Student: The target is the phospholipid transport system transporter-binding protein from Marinobacter.

Target sequence: MALAAAATAEVIQDGPVLRVRGVLDVAGAMAVRASGEALIRAGSGPLTIDLGESPVAHSAALSLFLCWQRCAQSQQRPLNFVEVGESLRSLASLSGVDHYLSGFTAESH

Starting minibinder: NEADEEVRKLQNFLRALYNDVEAQEGDPSIRRPVRKLILQLLKEIAKKYGKEIVKRIADFLAEDLGIDPEAIERVLQ

Predicted structure:
């Protein structure tokens, strides 16, 4: 019963996919950072971060993803983001961080 | 007290974001974008937690992350 009436952010593992749900403002990003990193450290092999259920609108989300990417890098796990919205892609590009987040470029397949 | 705990949580998050890029022999070019993200985050933090919280972390931002104190003040206006 982790999800009640509040749109509390969460990260859930579904095999090789980490699904992010909820709002990734500062509070949401802080709430899921450590648990996402723990999931990244708990396994091996490529991971996919699915953003389809997270209406992402803020720099906090990019900040969180950079933390997760760095953690994955330290674990030698390829990390790829999918279902990245156009607004978030644009923010990442304008902020100069899209090069560090696989899946944030416009050419992603 | 509750304010002290929130400051600690925010500092931990900001430190995790910065993660001592220079010490990792990493790409220093990410430092400028990360600083810009932190300034945008300060706006969100001020809205959610109040400007007093941002002021309390200002020394940390300047000393540990190299954020210009005047840029912090401009964000808070």
């Amino acid at each position: 019963m982790a999800l009640a009436a509040a749109a509390t952010a969460e990260v859930i593992q579904d095999g090789p996919v980490l699904r992010v749900r909820g709002v990734l403002d500062v509070a949401g990003a802080m709430a899921v950072r450590a648990s996402g990193e723990a999931l990244i450290r708990a396994g091996s092999g490529p991971l996919t971060i699915d953003l389809g259920e997270s209406p992402v609108a803020h720099s906090a989300a990019l900040s969180l993803f950079l933390c997760w990417q760095r953690c994955a890098q330290s674990q030698q796990r390829p990390l790829n983001f999918v279902e990245v919205g156009e607004s978030l892609r644009s923010l990442a590009s304008l902020s100069g961080v899209d090069h560090y987040l696989s899946g944030f470029t416009a050419e992603s397949h | 007290n509750e304010a002290d705990e929130e400051v600690r949580k925010l500092q931990n998050f900001l430190r995790a974001l910065y993660n001592d890029v220079e010490a990792q022999e990493g790409d220093p070019s990410i430092r400028r974008p990360v600083r810009k993200l932190i300034l945008q985050l300060l706006k969100e933090i001020a809205k959610k937690y109040g400007k007093e919280i941002v002021k309390r972390i200002a020394d940390f931002l300047a000393e540990d992350l190299g954020i210009d104190p005047e840029a912090i003040e401009r964000v808070l206006q």

Tutor: All the structures and binding effects here come from computer prediction, not laboratory measurement.

Student: The first trial is L37F/E44K. Binder L37 rests on target S59 and L62, while binder E44 touches H58 and hydrogen-bonds to the S59 backbone. Gain, loss or neutral?

Tutor: A large predicted loss, with no reliable binding pose. Phenylalanine may crowd the site, or lysine may forfeit the hydrogen bond. The starting design stays.

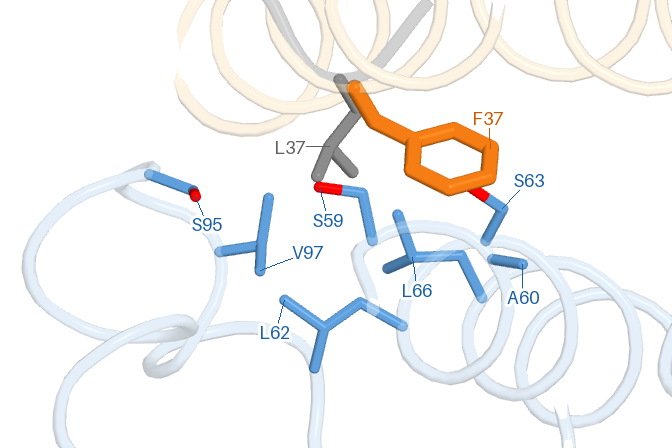
L37F overlaid on the earlier pose near target S59 and L62, with the old side chain gray, the new orange and target residues blue. Here and below, any dashes link polar atoms that lie close in one sampled model; a bond that most other predictions lack is treated as absent in the text.

Student: In L10I/P33A, the old leucine touches target M30 and the proline touches G96. Does this loosen the hold?

Tutor: No, the predicted hold is firmer, making this the best design so far. I10 keeps M30, and A33 only grazes target S95, G96 and V97. Replacing proline may steady the binder's second helix, but neither mutation is tested alone.

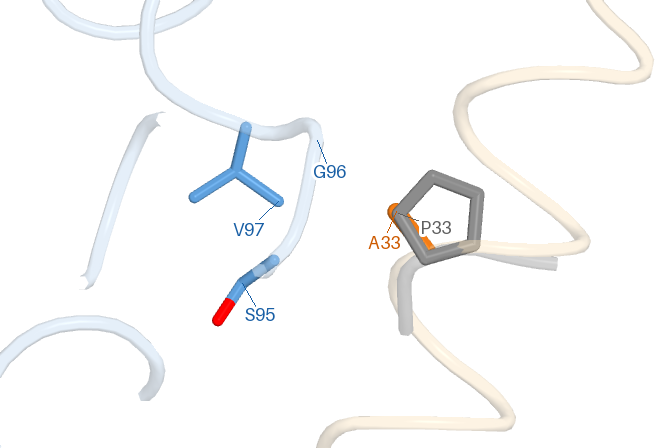
P33A beside target S95, G96 and V97.

Student: Next is A16F/D27E/Y49F. Binder A16 touches target R33, D27 hydrogen-bonds to target Y100, and Y49 brushes target V26, A27 and M30. Affinity-enhancing or reducing?

Tutor: Expected to be strongly reducing, so we drop it. F16 still meets R33, but E27 loses the hydrogen bond and F49 has no lasting contact. Those losses, or bulk at 16, could be responsible.

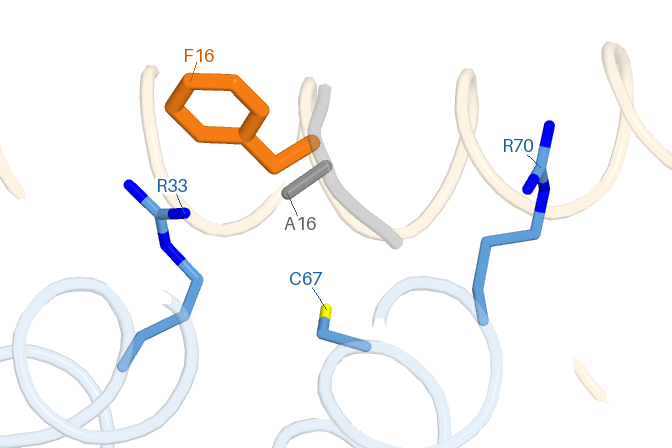
A16F with target R33, C67 and R70.

Student: How would you label K9M/F13M/Q24D? Binder K9 grazes target M30, F13 sits among target A29, M30, R33, S63 and L64, and Q24 hydrogen-bonds to target Q73.

Tutor: A predicted loss, so it is set aside. M9 packs against M30 and D24 forms a salt bridge with target R70, but M13 keeps only A29 and M30. Losing the ring's broad coverage may outweigh the additions.

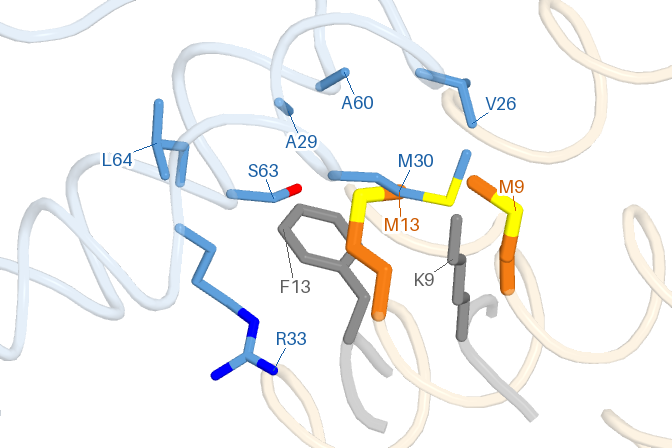
F13M and K9M near target A29, M30, R33, S63 and L64.

Student: Does A33T weaken the hold? The alanine lightly touches target S95, G96 and V97.

Tutor: No, the predicted hold is essentially unchanged. Threonine rests against V97, so there seems to be room for a small branch, but no benefit. Alanine stays.

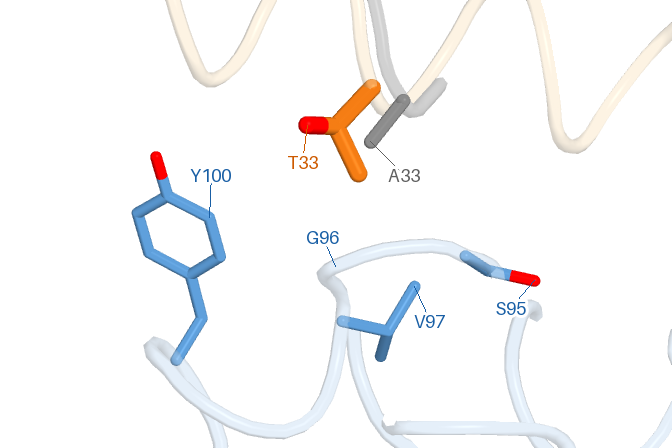
A33T with target S95, G96, V97 and Y100.

Student: Binder D20 lies against target R70. Is D20V enhancing or reducing?

Tutor: Expected to be strongly enhancing, and it becomes the best design so far. Valine touches both L66 and R70 on the target, and binder N19 and A23 now reach R70 too. Aspartate looks like arginine's natural partner, but it made no salt bridge. A small nonpolar group probably suits the leucine and the arginine's carbon stem better.

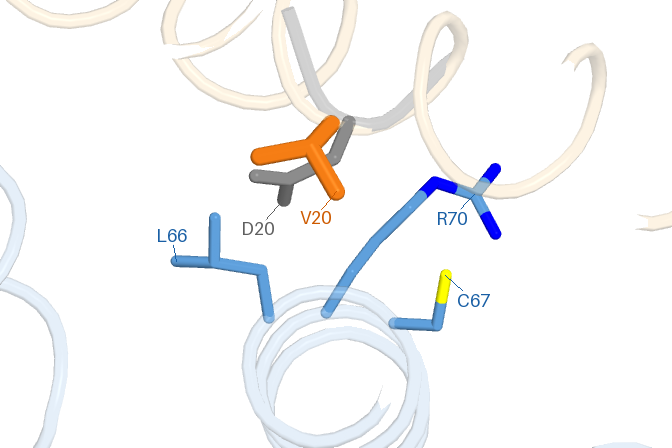
D20V beside target L66, C67 and R70.

Student: Binder Q40 packs against target S59. Is Q40I a gain, a loss or neutral?

Tutor: Neutral in the prediction, so glutamine stays. Isoleucine hardly reaches S59, suggesting that this contact contributes little.

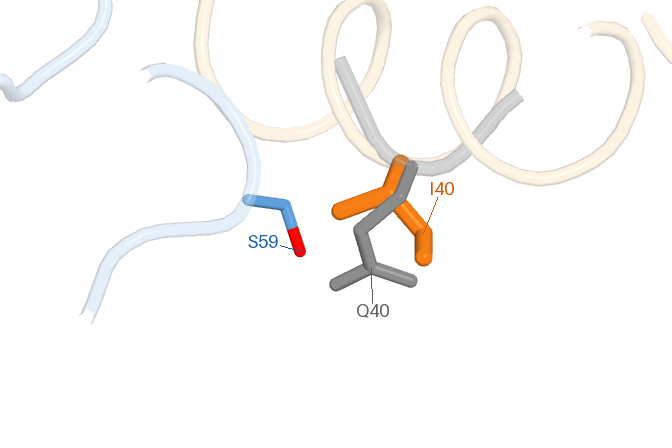
Q40I next to target S59.

Student: Does V20W, replacing the valine on target L66 and R70, reduce the hold?

Tutor: Yes, the predicted hold falls sharply, and we keep valine. Tryptophan retains both partners and adds target Y100, but binder Q24 loses its contacts with target Q73 and Y100. The large ring probably disrupts its neighbors' fit.

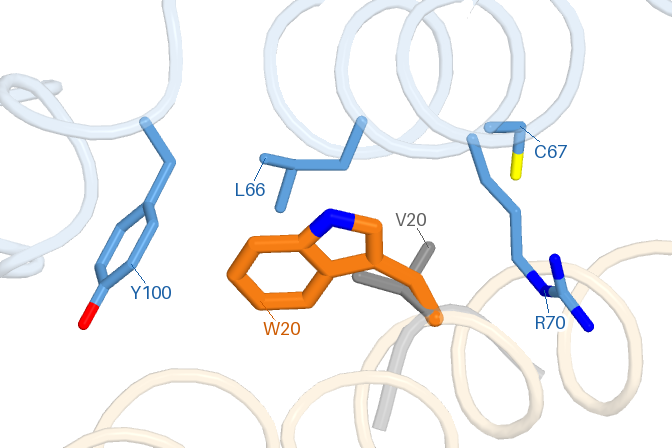
V20W with target L66, C67, R70 and Y100.

Student: Then F13W/S29A. Binder F13 occupies its site between target M30 and S63, and S29 skims target Y100. Enhancing or reducing?

Tutor: Expected to be strongly reducing, so neither is kept. W13 gains target V26 and A60 but loses S63 and L64, while A29 on the binder makes no stable contact. The larger ring may fit poorly, though this pair cannot establish that.

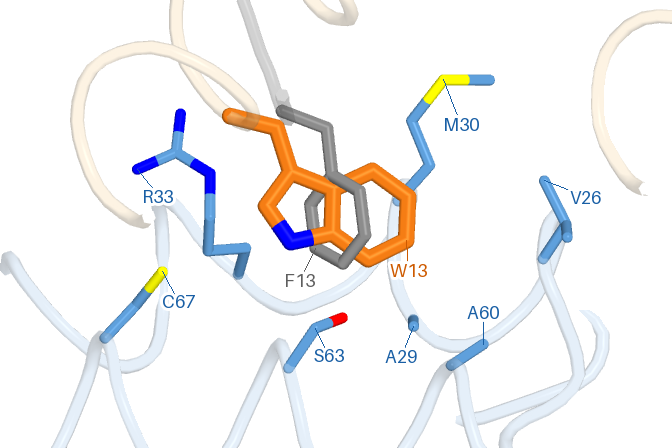
F13W among target V26, A29, M30, R33, A60 and S63.

Student: What label does L17A/K48N get? Binder L17 lies on target S63 and L66, and K48 on target A27.

Tutor: A large predicted loss, also discarded. A17 only brushes target S63 and C67, and N48 barely reaches target V26. Shortening the leucine probably leaves a gap, although the lysine's removal may contribute.

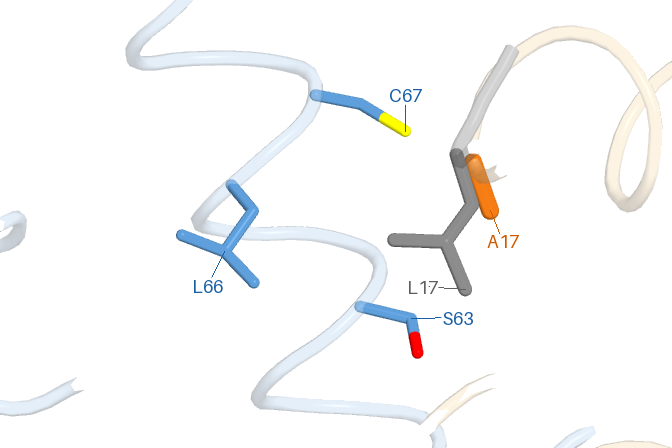
L17A near target S63, L66 and C67.

Student: Does F13K weaken the hold? It replaces the ring that touches target A29, M30, R33, S63 and L64.

Tutor: Yes, drastically in the prediction, with no dependable pose left. Lysine would put a positive charge in a largely nonpolar site beside R33, which is probably costly. Phenylalanine stays.

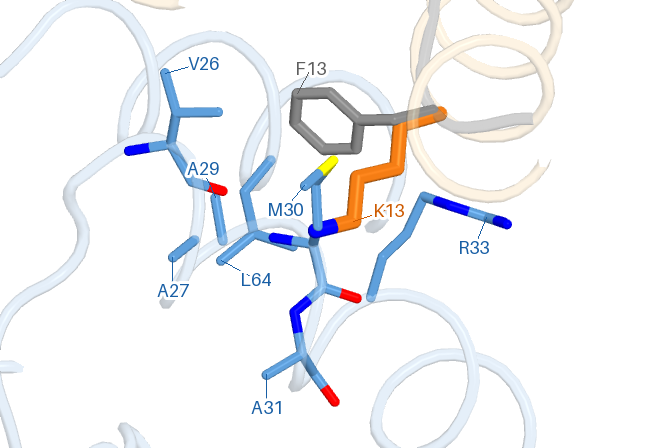
F13K overlaid on the earlier pose near target A29, M30, R33 and L64.

Student: In A16Y/L41K/E44G, the old alanine touches target R33, the leucine A60, and the glutamate V26 and H58. Enhancing or reducing?

Tutor: Expected to be strongly reducing, and we drop it. No convincing pose emerges. Tyrosine could crowd the interface, lysine could bury a charge, and glycine could loosen the helix, but their effects cannot be separated.

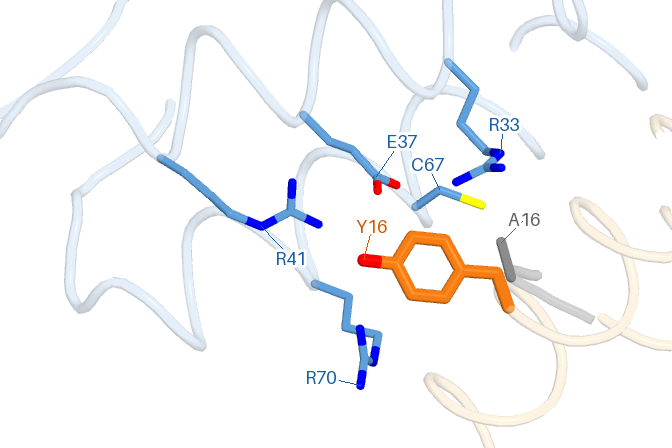
A16Y overlaid on the earlier pose near target R33, C67 and R70.

Student: Now I30F/Q40K/K48A. Binder I30 packs against target Y100 and makes a backbone hydrogen bond with it, Q40 touches target S59, and K48 touches A27. Gain, loss or neutral?

Tutor: Predicted neutral, so the best design so far stands. F30 spreads across target L66, V97 and Y100, but K40 only grazes S59 and S95, and A48 loses contact. Gains and losses may cancel.

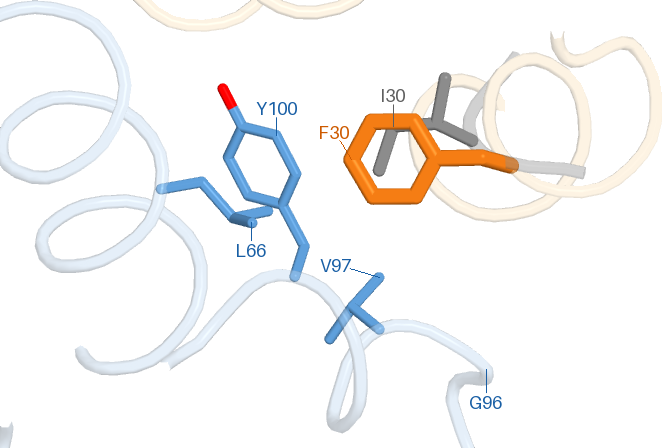
I30F with target L66, G96, V97 and Y100.

Student: Does Q24N/I30F/L41V loosen the hold? Binder Q24 hydrogen-bonds to target Q73, both Q24 and I30 touch target Y100, and L41 rests on A60.

Tutor: No, the predicted hold is firmer, and this is now the best design so far. F30 again covers L66, V97 and Y100, while N24 gives up Q73 and merely skims Y100. V41 meets target S59, and binder L37 picks up target L62 and S63. The ring and the smaller valine may seat the second helix better, but no single mutation can take the credit.

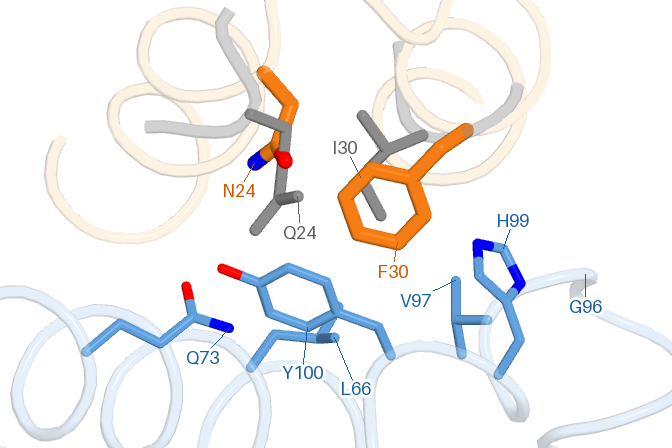
I30F and Q24N near target L66, Q73, V97 and Y100.

Student: Binder N12 just reaches target R33. Is N12D enhancing or reducing?

Tutor: Expected to be neither, so asparagine stays. Aspartate also makes only glancing contact, probably too peripheral for its charge to help.

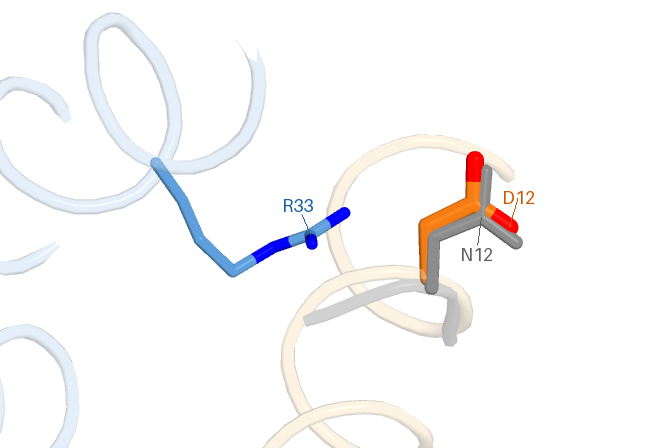
N12D beside target R33.

Student: And F13W alone, replacing the phenylalanine on target A29, M30, R33, S63 and L64? Gain, loss or neutral?

Tutor: A large predicted loss, so phenylalanine remains. Tryptophan adds target V26 and A60 and hydrogen-bonds to S63, but loses L64. Binder E44 also loses its hydrogen bond to the target's S59 backbone, and binder K48 leaves V26. The bigger ring seems to disturb the second helix's fit.

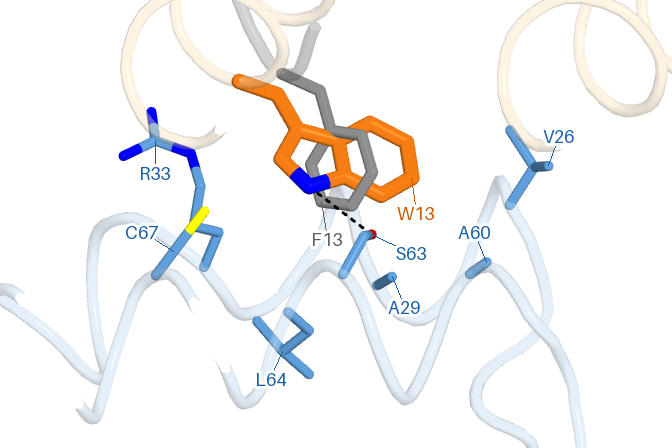
F13W with target V26, A29, R33, A60, S63 and L64.

Student: Which design is best overall?

Tutor: The one carrying L10I/D20V/Q24N/I30F/P33A/L41V. It has a confidently modelled interface and is predicted to bind much better than the start.

Final sequence: NEADEEVRKIQNFLRALYNVVEANEGDPSFRRAVRKLILQVLKEIAKKYGKEIVKRIADFLAEDLGIDPEAIERVLQ

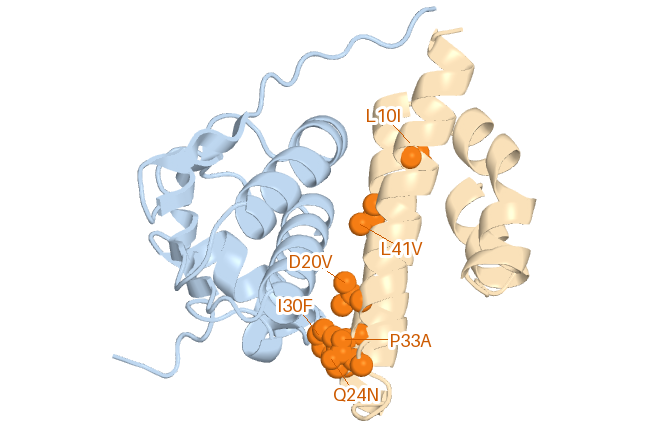
The final complex, with the target pale blue, the binder pale orange and the changed side chains as orange spheres.

Student: So what does this target want from a binder?

Tutor: The predictions favor nonpolar side chains of the right size. On the binder's first helix, that means phenylalanine at 13 between target M30, R33 and S63, and valine at 20 against L66 and R70. These have the clearest support. Leucine at 17 and alanine at 16 also look worth keeping, though they change only alongside other mutations.

On the second helix, the favored design puts F30 on target L66, V97 and Y100, L37 on target S59, L62 and S63, and V41 on S59. Polar partners complete it: binder E44 hydrogen-bonds to the backbone of target S59 and A60, and binder K48 forms a salt bridge with target D25. Binder positions 12, 33 and 40 tolerate some variation.

The predictions argue against tryptophan at 13 or 20, lysine at 13 and aspartate at 20. They reward a close fit, and extra contacts can cost more than they bring when they displace neighboring ones.